Student: The target is a mitochondrial COX assembly protein from Saccharomycetaceae. Its site spans a helical surface and an adjoining loop.

Target sequence: MSEGVERSTDASKHRTRLPLWALSPREEQKARSNLKDYTYEQCHDYVEAMANCAREHGIKVFPACDVQRQKMKDCLLFYQLDDKYLDHQRDLIILQKIEKLESQLNKKKEGSL

Starting 72-residue minibinder: MDLVEKFFSMSEEEMKELAKKYPKIFEAAENGEIPEEFEKLPEEEAAEAAFIAVVYAFFNYSDFRNNFLRRR

The two are predicted to dock like this:
Amino acid sequence: MSEGVERSTDASKHRTRLPLWALSPREEQKARSNLKDYTYEQCHDYVEAMANCAREHGIKVFPACDVQRQKMKDCLLFYQLDDKYLDHQRDLIILQKIEKLESQLNKKKEGSL
Amino acid sequence: MDLVEKFFSMSEEEMKELAKKYPKIFEAAENGEIPEEFEKLPEEEAAEAAFIAVVYAFFNYSDFRNNFLRRR
């Protein structure tokens, strides 16, 4: 059960071990990328409304599209200001790591039959 | 090309080039102000750059909050 342990180089006086439920920097970036995808899915209509308004008004997009900009801002930030949505994406990655380990263990059991 | 599709097709390098071309674009997009350099652009190009900057700023807001947020 030590999959995902990351070792520092010998330059470190204190080694840091990452437990299975802790995310590496790469996994943190994946969680944030997944959150951006989820956020767009939730805010799609507001983003499209801002895009349409920008096409219509050209350089007058500010202030002509301030309503659309504010609505889009509120929706996009809703999923980013509270850590619960990012934490959910982190949990999904942790679950995938656990499922991968369980699958590997099941294959080993089946192979020993 | 649709503006949303253009935003998602842009690489990080392309975003950096946009920021170099318009040094205050993200601050201006967050504040809702047109940078002075946009006055020289065709209206379609200015609207496109403004949209892209606004969406980029709000999608990356959490990074600033976690690392460089000074105050609200």

Tutor: Every structure and binding outcome here is computed, not measured. We compare each mutant with the best design so far, the reference.

Student: Binder Val4, in helix 1, rests on target Tyr40. Is binding diminished in the V4P mutant?

Tutor: Yes, predicted binding is diminished, and no reliable pose emerges. Proline may unsettle the start of the helix in this background, but no contacts confirm that.

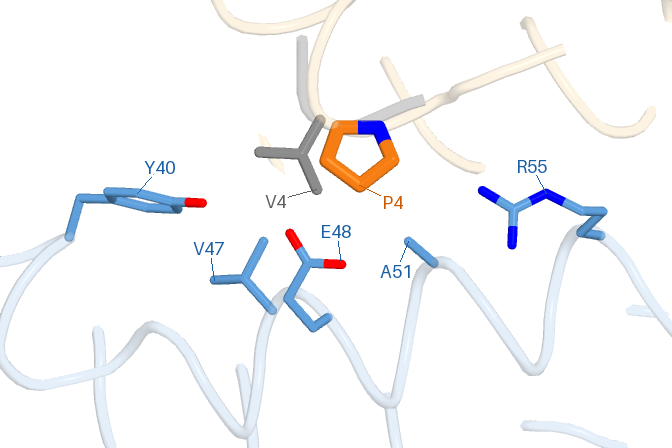
V4P near target Tyr40 and Ala51, with the old side chain gray, the new one orange and target residues blue. Only one of the repeated predictions is pictured each time, with dashes for its possible hydrogen bonds; the text counts only contacts that most of the models share.

Student: Ile34 touches target Ile59 and Phe62, Glu43 grazes target Gly58 and Ile59, and Val54 meets target Phe62, Arg69 and Met72. Do I34T, E43D and V54Q weaken or strengthen binding?

Tutor: They strengthen predicted binding, giving a new reference. Loop residue Thr34 keeps target Phe62 and hydrogen-bonds to Arg69. In helix 4, Gln54 leans on that arginine, while Asp43 skims target Ile59, whose backbone now bonds to binder Leu41. Polar groups may suit the arginine's surroundings, though no single mutation can be credited.

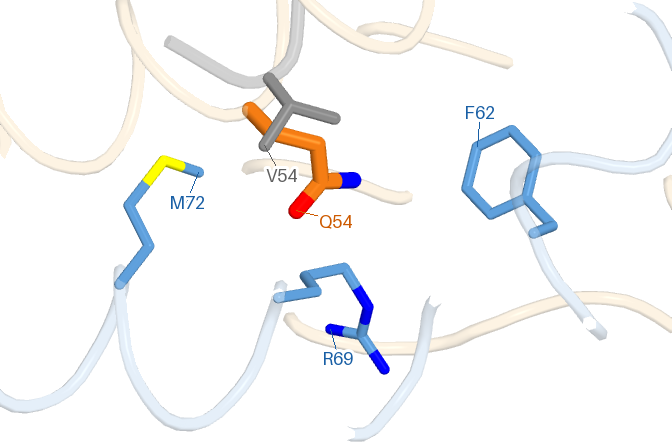
V54Q beside target Phe62, Arg69 and Met72.

Student: Phe58, in helix 4, lies against target Met72, Lys73 and Leu76. Does F58V lose or gain affinity?

Tutor: It loses much of its predicted affinity. Val58 touches target Lys73, Leu76 and Leu77 but misses Met72, and both recently gained hydrogen bonds vanish. Valine probably cannot fill the ring's space.

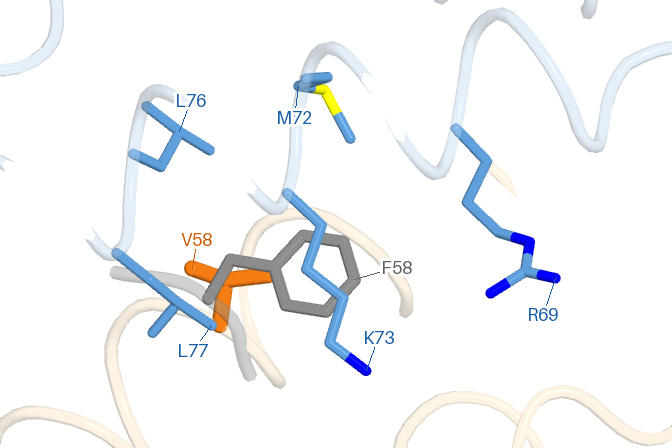
F58V beside target Met72, Lys73, Leu76 and Leu77.

Student: Phe8 touches target Tyr40; Phe51 covers target Met50, Ala51 and Ala54; Phe59 meets target Lys36, Thr39, Tyr40 and Leu76. Is combining F8I, F51I and F59L a downgrade?

Tutor: Yes, a large predicted downgrade, with no dependable placement. Removing three rings may cost too much nonpolar contact, but their effects cannot be separated.

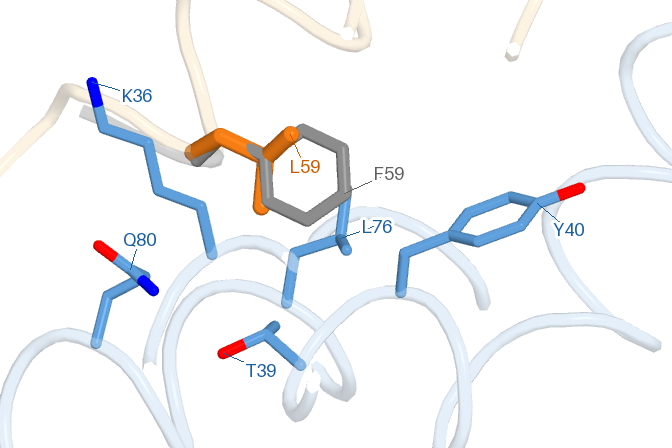
F59L beside target Lys36, Thr39, Tyr40 and Leu76.

Student: Val55, in helix 4, touches target Met72, while Val4 and Phe59 share target Tyr40. Is binding diminished by V4P, V55F and F59L together?

Tutor: Yes, sharply in the prediction, and the pose is uncertain. A ring at position 55 might crowd the interface, though the other mutations could contribute.

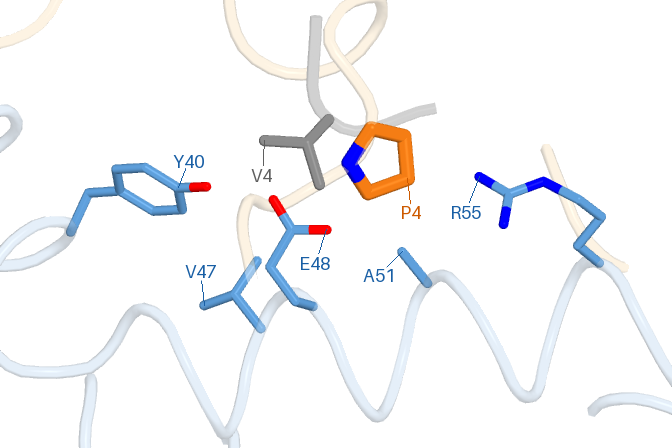
V4P laid onto the earlier design's pose, near target Tyr40 and Ala51.

Student: Loop residue Glu39 brushes target Ile59, Lys60 and Pro63; Phe58 and Phe59 share target Leu76. Do E39L, F58L and F59L weaken or strengthen binding?

Tutor: They greatly weaken modelled binding, leaving no convincing complex. Given F58V, losing the ring at position 58 is a plausible cause.

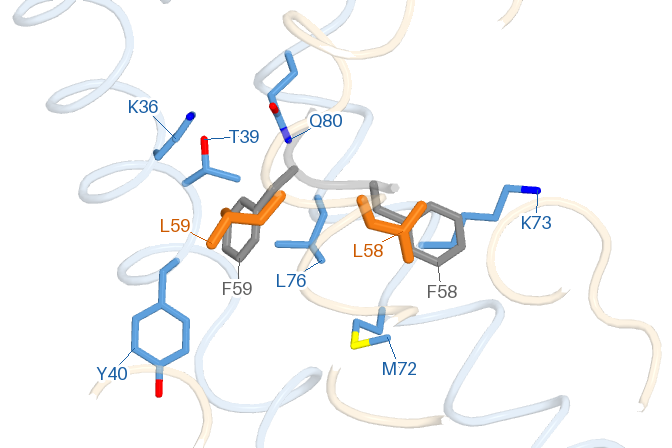
F58L and F59L beside target Tyr40, Met72 and Leu76.

Student: Phe8 sits on target Tyr40, and Phe58 on target Met72, Lys73 and Leu76. Does F8W with F58E lose or gain affinity?

Tutor: Expected affinity falls steeply, and the binder finds no clear position. Burying glutamate against nonpolar residues is probably costly, even near a lysine; tryptophan's share is unknown.

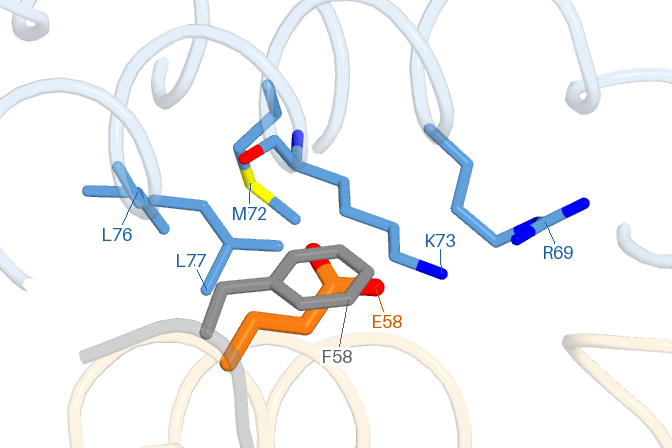
F58E beside target Met72, Lys73 and Leu76.

Student: Glu12, in helix 2, has no consistent target contact; Phe51, in helix 4, covers target Met50, Ala51 and Ala54. Is E12H with F51W a downgrade?

Tutor: Yes, a severe one by prediction, without a trustworthy pose. Tryptophan may be too bulky so close to the target helix.

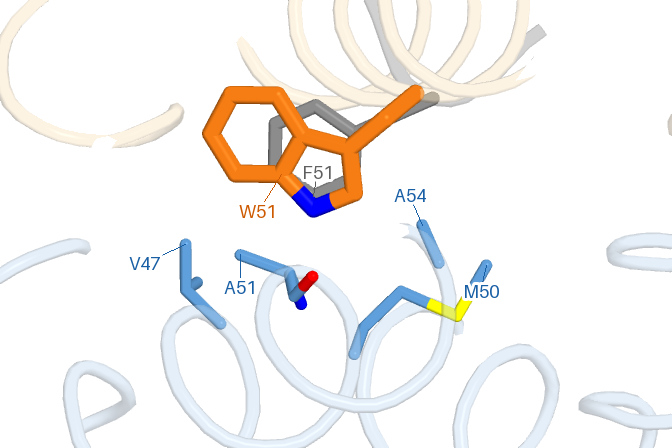
F51W beside target Val47, Met50, Ala51 and Ala54.

Student: Val55 contacts target Met72, and Phe59 target Lys36, Thr39, Tyr40 and Leu76. Is binding diminished with V55L and F59L?

Tutor: No, predicted binding is enhanced, and this becomes the reference. Leu55 reaches target Val47. Leu59 keeps target Lys36 and Thr39 and adds a backbone hydrogen bond to Gln80, although binder Thr34 loses its bond to target Arg69. The leucines may fit well as a pair, so F59L need not explain the earlier losses.

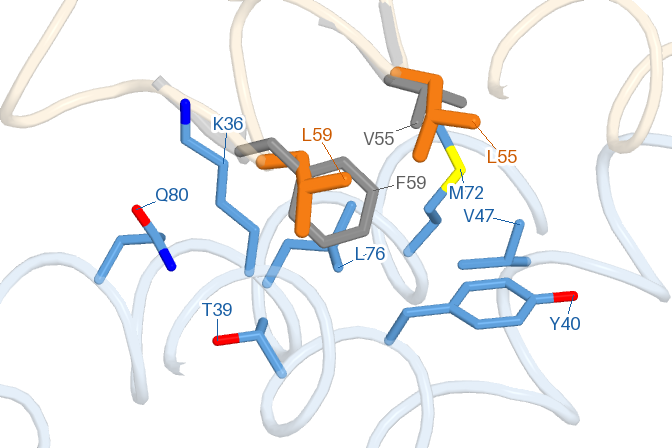
V55L and F59L among target Lys36, Thr39, Val47 and Gln80.

Student: Ala47 touches target Gly58, Leu59 has those contacts, and loop residue Tyr61 meets target Leu77, Gln80 and Leu81. Do A47D, L59Y and Y61E lose or gain affinity?

Tutor: They lose heavily in computed affinity, with the arrangement unresolved. Two new carboxylates at packed positions may be poorly hydrated, and tyrosine may fit badly.

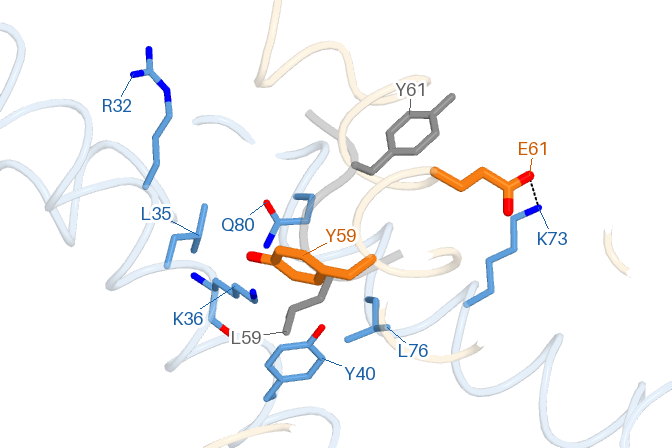
L59Y and Y61E near target Lys36, Tyr40, Leu76 and Gln80.

Student: Leu55 touches target Val47, Phe58 covers the patch around target Leu76, and Asp63 forms a salt bridge with target Lys36. Are L55K, F58E and D63P a downgrade?

Tutor: Yes, a major predicted downgrade, with no credible docking. Charging two nonpolar positions while removing a salt bridge could explain it.

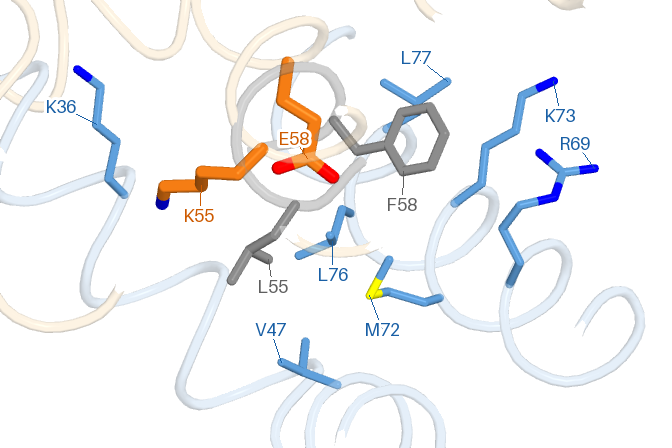
L55K and F58E laid onto the earlier design's pose, near target Val47, Met72 and Leu76.

Student: Phe51 covers target Met50, Ala51 and Ala54, Asn60 hydrogen-bonds to target Lys36, and Tyr61 meets target Leu77, Gln80 and Leu81. Do F51A, N60T and Y61F diminish binding?

Tutor: Yes, modelled binding drops greatly, and no firm pose remains. The gap left by alanine is a likely cause, though not isolated.

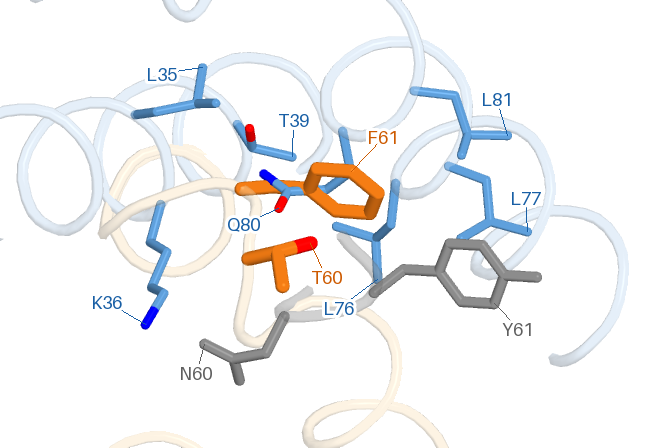
N60T and Y61F laid onto the earlier design's pose, near target Lys36, Leu77 and Leu81.

Student: Ala19, in helix 2, has no regular target partner, and Tyr61 sits as before. Do A19V and Y61P weaken or strengthen binding?

Tutor: They strengthen predicted binding, and both enter the reference. Pro61 retains target Leu77, Gln80 and Leu81, while Val19 still lacks a partner. The pose shifts: binder Ile25 and Ala29 gain target Phe62, Leu3 gains target Ala51, and Lys40 and Leu41 leave target Ile59. Proline may stiffen the loop, or valine may adjust internal packing.

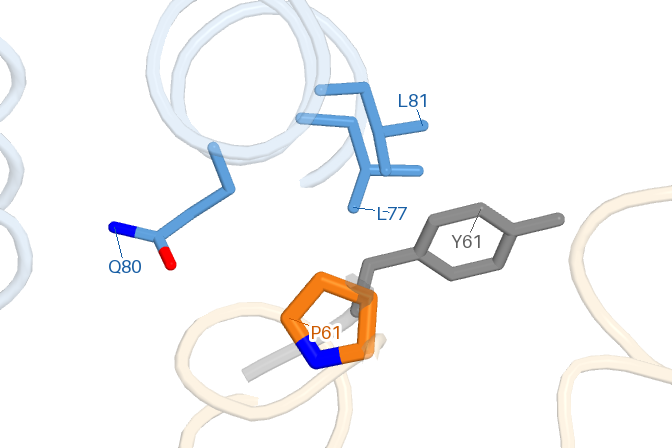
Y61P beside target Leu77, Gln80 and Leu81.

Student: Met15, also in helix 2, makes no lasting target contact. Does M15K lose or gain affinity?

Tutor: It gains predicted affinity and becomes the reference. Lys15 makes no lasting contact either, so the interface does not explain the gain.

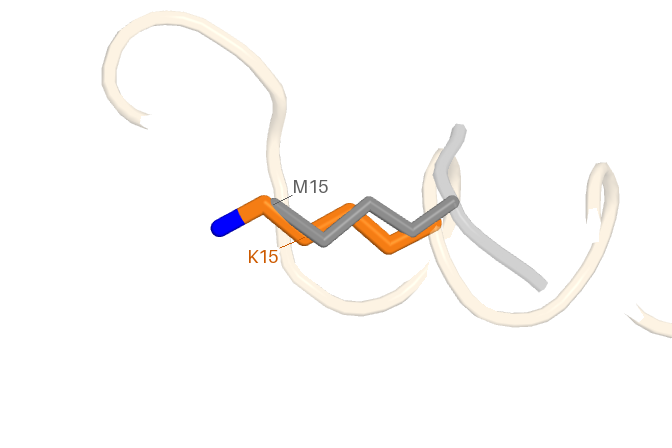
M15K, with no target residue close enough to draw.

Student: Asp2 grazes target Arg55, Val4 rests on target Tyr40, and Asp63 now lacks a steady partner. Are D2S, V4P and D63E a downgrade?

Tutor: No, the prediction is essentially a lateral move, so the reference stays. Pro4 touches target Tyr40 and Ala51, and Glu63 remains unpartnered. Ser2 grazes target Arg55, which bonds to the backbone of binder Met1. Proline's effect here apparently depends on the surrounding sequence.

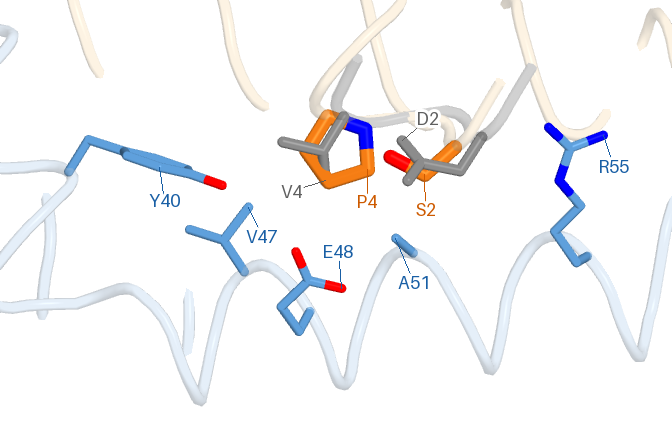
D2S and V4P near target Tyr40, Ala51 and Arg55.

Student: Gly32 skims target Phe62, Pro63 and Asp66; Asp43 touches target Gly58 and bonds to the Ile59 backbone; Phe68 brushes target Lys73. Is binding diminished with G32E, D43Y and F68H?

Tutor: Yes, predicted binding is greatly diminished. Tyr43 hydrogen-bonds to the backbone of target Glu56 and Gly58, but Glu32 sits near target Asp66, and His68 has no stable contact. Binder Glu30 also loses its salt bridge to target Arg69. Charge repulsion and disturbed packing may outweigh the new bonds.

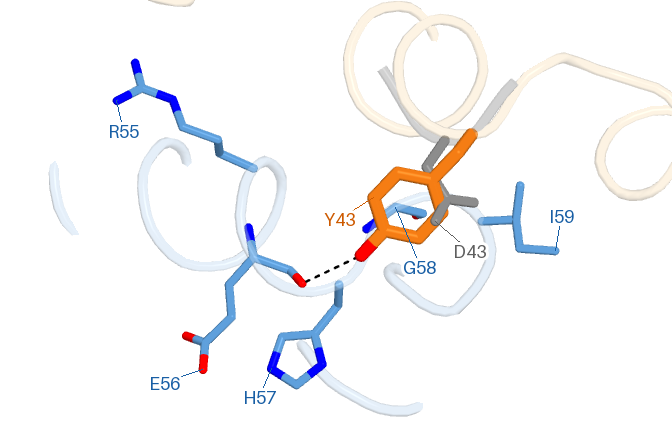
D43Y beside target Glu56, His57, Gly58 and Ile59.

Student: Which design is best overall?

Tutor: The one carrying M15K, A19V, I34T, E43D, V54Q, V55L, F59L and Y61P. It has a confidently modelled interface and is predicted to bind far better than the start.

Final sequence: MDLVEKFFSMSEEEKKELVKKYPKIFEAAENGETPEEFEKLPDEEAAEAAFIAQLYAFLNPSDFRNNFLRRR

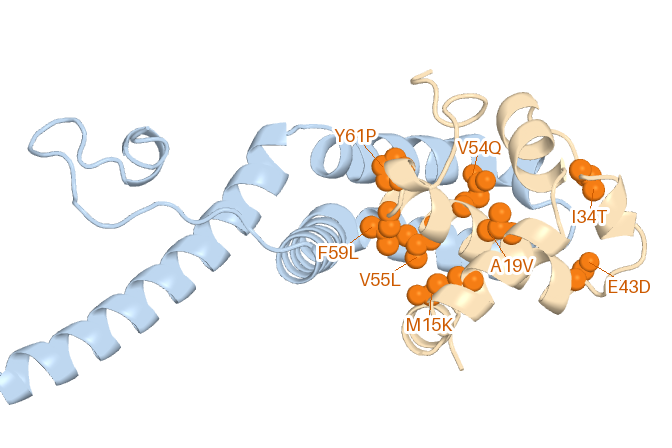
The final complex, with the target pale blue, the binder pale orange and side chains differing from the start as orange spheres.

Student: What does this target want from a binder?

Tutor: The predictions favor a largely nonpolar face on helix 4: Phe51 against target Val47, Met50 and Ala51, Phe58 against target Met72, Lys73 and Leu76, and leucines at 55 and 59 against target Val47 and Thr39. Around it, binder Val4 and Phe8 cover target Tyr40, binder Ile25 and Phe38 meet target Phe62, and binder Pro61 lies on target Leu77 and Leu81.

They also favor polar partners at the edges: Gln54 and Glu30 for target Arg69, Asn60 for target Lys36, and Thr34 and Asp43 for the backbone of target Ile59. They argue against shrinking Phe58 and, less certainly because mutations come in groups, against resizing Phe51, putting charge at binder positions 47, 55, 58 or 61, or placing an acid beside target Asp66.